User: The target is a STAS domain-containing protein.

Target sequence: MKYELSDAGGQRVLVLRDQLTDADRAVMETVIPQLLAGGVKTVCVDLERLDYMDSAGLGMLLTMRDRAGKAGVQIRLSKPRGDVKDLLALACFDTLFTIDP

Starting minibinder: SPREHAEREIRSFAGIAEGATPEQLVQAFRRARRLIETGSKLASSARALTVALHRVHGERFLEHVPEEERAGARAFMRRVVAES

Folding the sequences together gives this model.
Amino acid sequence: MKYELSDAGGQRVLVLRDQLTDADRAVMETVIPQLLAGGVKTVCVDLERLDYMDSAGLGMLLTMRDRAGKAGVQIRLSKPRGDVKDLLALACFDTLFTIDP
Amino acid sequence: SPREHAEREIRSFAGIAEGATPEQLVQAFRRARRLIETGSKLASSARALTVALHRVHGERFLEHVPEEERAGARAFMRRVVAES
């Protein structure tokens, strides 16, 4: 997984690229505190450039949501495509996250 | 190994399934069935989800499926579990 973290338009944006799998767990653990720092209220996870994700990736997004909730931060997902979109739907993530097209 | 990967995937989905409402379980089951029956490239993940639903909740949540569909739904779930 490659990523970029930025603040744009009053919200924090995490762009994920390539794949999100169990191999990315250590990197994700370092990213989550950065997402939640500095008193932001909303984080957008941009999935437009993510080509692959598996169930470990789903678990990492759930961990992120849980920790964000404890910090008073809302997580939104945006622009999932192809297999990533289908996997999110399979796991009913549309009932757990706001997913922007 | 393929078996180790499948078991890890089942466990991940089982964690998700533990917090689901009956409506969410039926929805996940139907989505998984559709992906398997259409030969989606997500068929293996859909099978893992189906096994996870069975492992955590058994077949009881299928009582929320319309009565006329329950026998087919149970047969499908049992077949997937037996093959895993």

Reply: All structures and outcomes here are computed predictions, judged at the interface, rather than measurements.

User: Is the E9K variant predicted to bind worse than the starting design?

Reply: Yes, worse. In the binder's first helix, Glu9 rests against target Ser55, whereas lysine only grazes it. The looser contact or the reversed charge may be responsible. The start remains the working design.

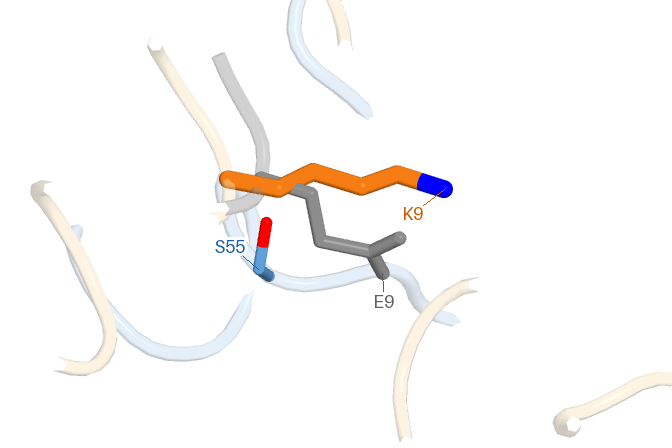
E9K beside target Ser55, with the old side chain gray, the new one orange and the target blue. These views use one predicted model apiece and draw its polar contacts as dashes; the discussion ignores those that don't recur across predictions.

User: Explain what S45F does to binding.

Reply: It severely impairs predicted binding and is dropped. Ser45, in the binder's third helix, lightly brushes target Leu87 and Leu90. With phenylalanine, the binder cannot be placed reliably, suggesting too little room for a ring.

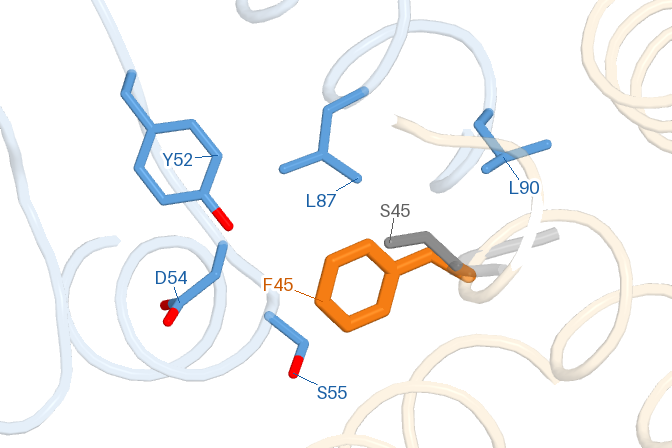
S45F with target Tyr52, Asp54, Ser55, Leu87 and Leu90.

User: Does I16K with L42V bring about stronger binding?

Reply: No, modelled binding weakens greatly, and neither is kept. The binder's first-helix Ile16 lies against target Leu58 and Leu62, and its loop residue Leu42 against Asp86. The variant has no dependable bound arrangement. A charge among leucines is plausibly costly, but this trial cannot separate the changes.

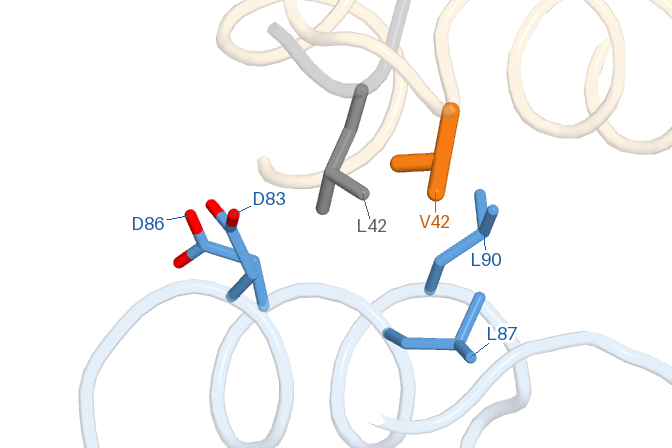
L42V with target Asp83, Asp86, Leu87 and Leu90.

User: Is Q27L worse at binding than the working design?

Reply: No, it is predicted to be better, and it is carried forward. At this position in the binder's second helix, both glutamine and leucine contact target Cys92. A nonpolar side chain probably suits that fairly hydrophobic neighbour better than an amide does.

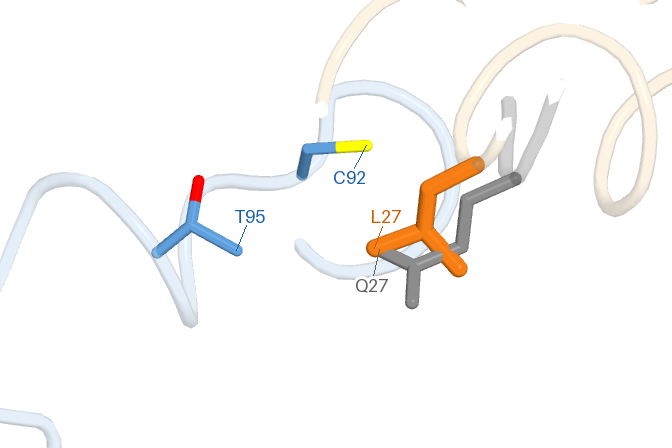
Q27L near target Cys92 and Thr95.

User: What do R31M and S45A together do to binding?

Reply: They sharply impair computed binding, so both are discarded. Arg31, in the binder's second helix, forms a salt bridge with target Asp94 and touches Ala89, hydrogen-bonding to its backbone. Binder Ser45 only skims target Leu90. The variant finds no convincing placement. Methionine cannot supply arginine's polar bonds, though this trial alone cannot assign blame.

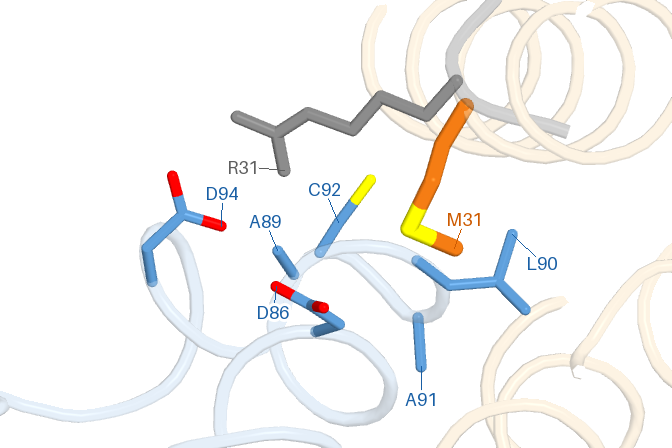
R31M laid onto the earlier design's pose, near target Ala89 and Asp94.

User: Does L27W with K41N give stronger binding?

Reply: No, predicted binding is much weaker, and the working design stands. Binder Trp27 meets target Ala89 and Leu90 instead of Cys92, while the loop's Asn41 hardly reaches target Asp83, Lys41's salt-bridge partner.

The binder shifts: its Ile16 leaves Leu58, and its Gln24 and Arg31 lose their hydrogen bonds to Thr95 and Ala89. New links from binder Glu9 to Ser55 and Arg31 to Asp86 apparently do not compensate. Tryptophan's bulk may drive the shift, but either change could contribute.

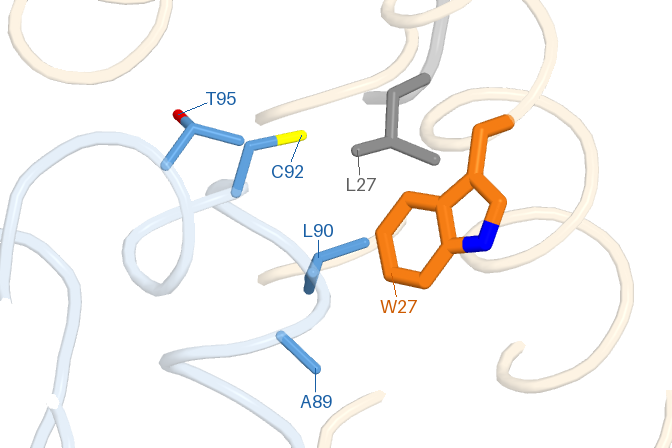
L27W with target Ala89, Leu90, Cys92 and Thr95.

User: Is the S12G variant a poorer binder than the working design?

Reply: No, its modelled binding is better, and Gly12 stays. Removing this first-helix side chain nearly ends its contact with target Ser55, but binder Glu9 gains backbone-mediated hydrogen bonds with that serine. Glycine may let the helix settle closer, outweighing Glu9's new proximity to the target's similarly charged Asp54.

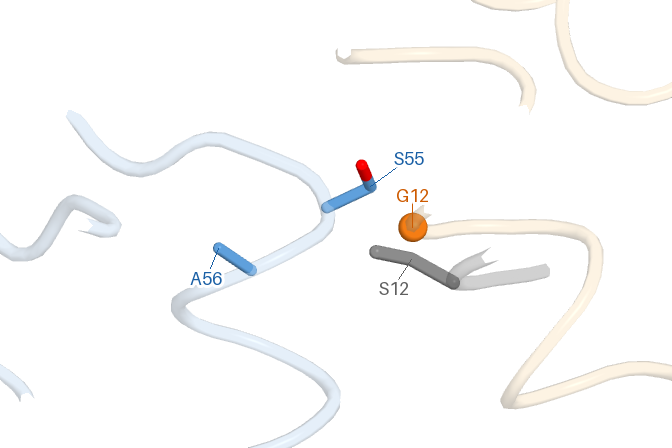
S12G beside target Ser55 and Ala56.

User: Explain how L42I affects binding.

Reply: It enhances predicted binding and joins the working design. In the binder's loop, leucine leans on target Asp86, while isoleucine also reaches Asp83 and Leu87. The two are equal in size, so branching nearer the backbone probably fits this surface better.

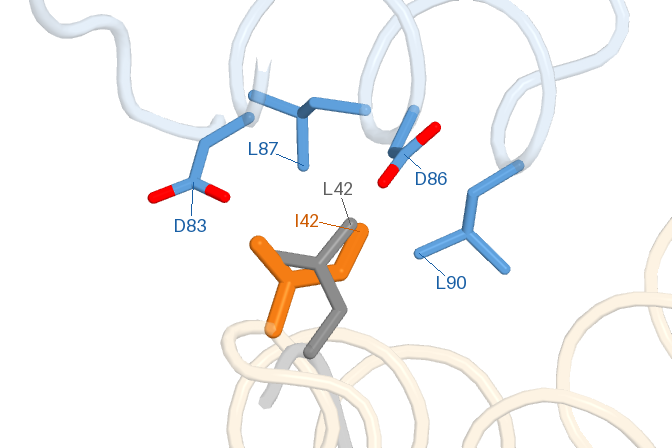
L42I with target Asp83, Asp86, Leu87 and Leu90.

User: Does S45A alone strengthen binding?

Reply: No, computed binding roughly matches the working design's, so Ser45 stays. Both small side chains make only glancing contact with target Leu87 and Leu90. The hydroxyl seems dispensable, which points to R31M as the likely problem in the earlier pair, although the working design now differs.

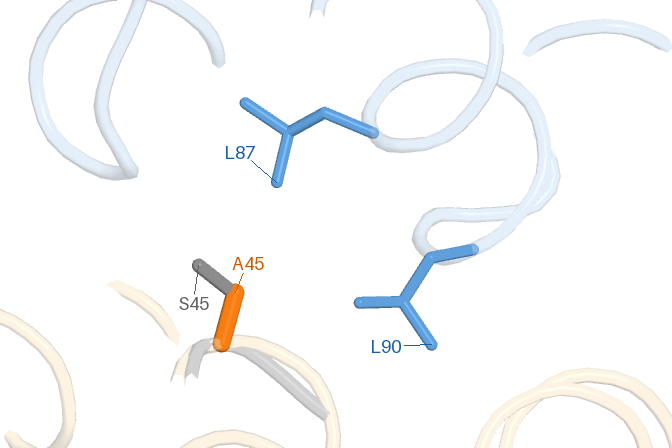
S45A near target Leu87 and Leu90.

User: Is E9I worse at binding than the working design?

Reply: Yes, it is predicted to be far worse and is set aside. Binder Glu9 sits against target Asp54 and hydrogen-bonds with Ser55's side chain and backbone. With isoleucine, the binder's position becomes uncertain. Since lysine also does poorly, this site seems to favor glutamate's ability to accept hydrogen bonds.

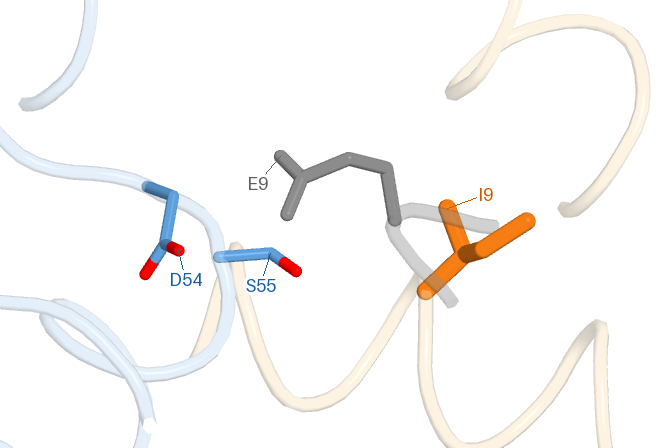
E9I laid onto the earlier design's pose, beside target Asp54 and Ser55.

User: What does combining A20M and K41S do to binding?

Reply: It improves modelled binding, and both loop changes are kept. Binder Ala20 has no consistent partner, but the longer methionine reaches target Ala91. Binder Ser41 replaces the salt bridge to Asp83 with a hydrogen bond, and binder Gln24 gains contact with Cys92. Added nonpolar contact may help, but neither change can take sole credit.

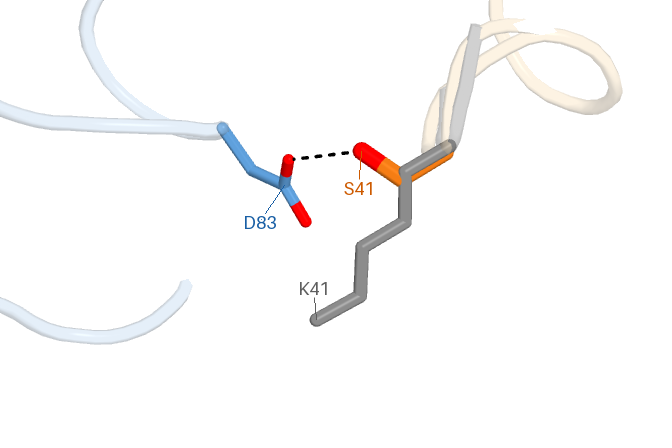
K41S beside target Asp83.

User: Do I16W and L49Y bring about stronger binding?

Reply: No, expected binding falls steeply, and neither is adopted. Binder Trp16 keeps target Leu58 and Leu62 and adds Gly59. In the binder's third helix, Tyr49 keeps target Leu90 and adds Ala91, while binder Phe13 gains Leu87.

However, the binder loses Glu9's backbone hydrogen bond to Ser55, Met20's contact with Ala91 and Gln24's with Cys92. The larger rings may win contacts by displacing more useful ones.

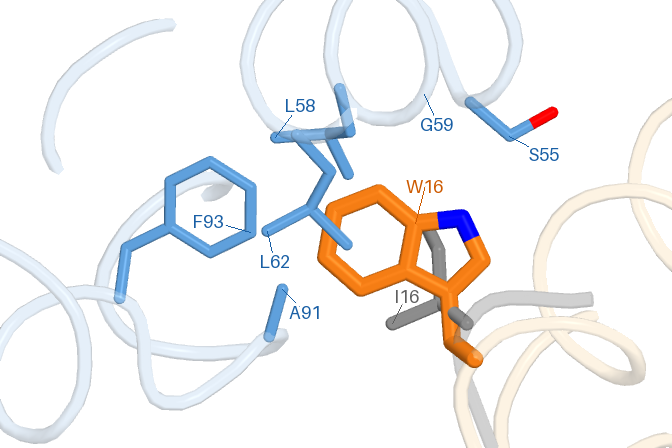
I16W among target Leu58, Gly59, Leu62 and their neighbours.

User: Is the variant with A28L and I42E worse at binding?

Reply: Yes, far worse in the prediction, so the working design holds. The binder's second-helix Ala28 just brushes target Leu90 and Cys92, and its Ile42 nestles against Asp83, Asp86 and Leu87. No trustworthy complex emerges for the variant. Leucine may crowd the interface, glutamate may repel the aspartates, or both.

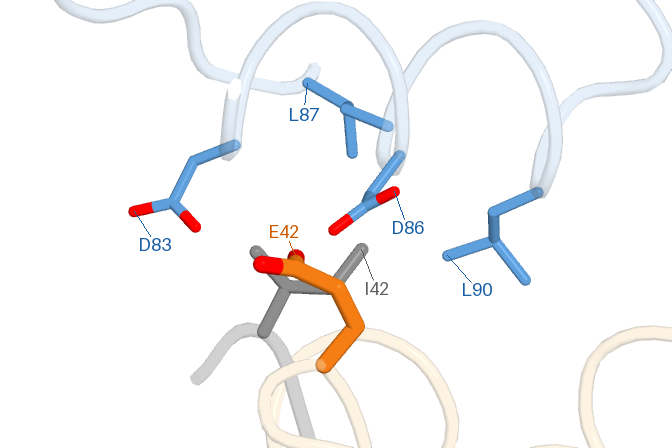
I42E with target Asp83, Asp86, Leu87 and Leu90.

User: Explain what I16M does to binding.

Reply: It leaves predicted binding about the same, so Ile16 remains. Methionine retains target Leu58 and Leu62 and adds Ser55. That gain may be offset elsewhere, as the binder loses Glu9's backbone bond to Ser55, Met20's contact with Ala91 and Gln24's with Cys92.

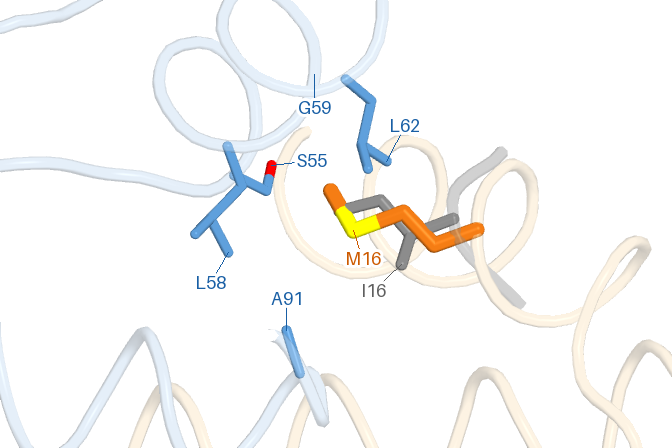
I16M with target Ser55, Leu58, Gly59, Leu62 and Ala91.

User: Does S41K with I42E produce stronger binding?

Reply: No, computed binding is far weaker, and both are dropped. Binder Lys41 regains the salt bridge to target Asp83, but Glu42 gives up Leu87 and puts negative charge beside Asp83 and Asp86. Binder Leu35 also loses Leu90 and Gln24 loses Cys92, though Phe13 gains Leu87. Since earlier working designs tolerate Lys41, repulsion from Glu42 is the likelier cause.

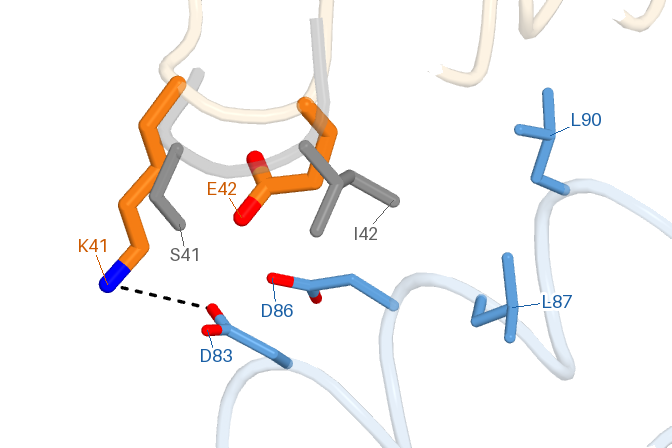
I42E and S41K with target Asp83, Asp86, Leu87 and Leu90.

User: Is H5N worse at binding than the working design?

Reply: No, they are predicted to be comparable, and His5 is retained. This residue in the binder's first helix scarcely meets target Tyr52, and asparagine makes no lasting contact, so the position appears peripheral.

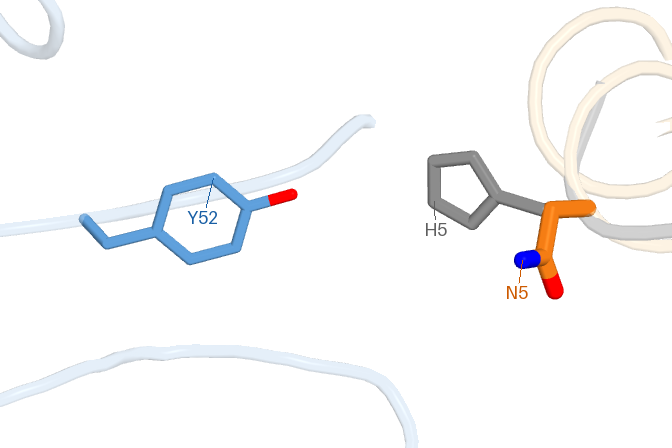
H5N near target Tyr52.

User: Which design ranks best overall, and what does this target want from a binder?

Reply: The best carries S12G, A20M, Q27L, K41S and L42I. Its predicted binding is far better than the start's, and its interface is modelled with confidence.

Final sequence: SPREHAEREIRGFAGIAEGMTPEQLVLAFRRARRLIETGSSIASSARALTVALHRVHGERFLEHVPEEERAGARAFMRRVVAES

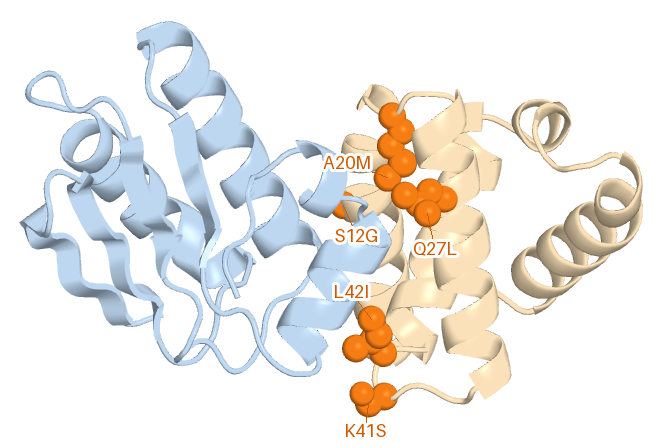
The final complex, with the target pale blue, the binder pale orange and side chains that differ from the start as orange spheres.

The predictions favor well-fitted nonpolar contacts. Binder Phe13 and Ile16 cover the target's Leu58 and Leu62 patch, while binder Leu35, Ala46 and Leu49 gather around Leu90. Binder Met20 and Leu27 meet target Ala91 and Cys92, and binder Ile42 fits against Asp83, Asp86 and Leu87.

They also favor polar anchors on the binder: Glu9 for target Ser55, Gln24 for Thr95, Arg31 for Ala89 and Asp94, and Ser41 for Asp83. Some binder positions do best small, with glycine at 12 and serine or alanine at 45.

They disfavor lysine or isoleucine at binder position 9 and phenylalanine at 45. Paired changes also argue, less certainly, against losing Arg31, adding large rings at 16, 27 or 49, and placing lysine at 16 among the target's leucines or glutamate at 42 beside its aspartates.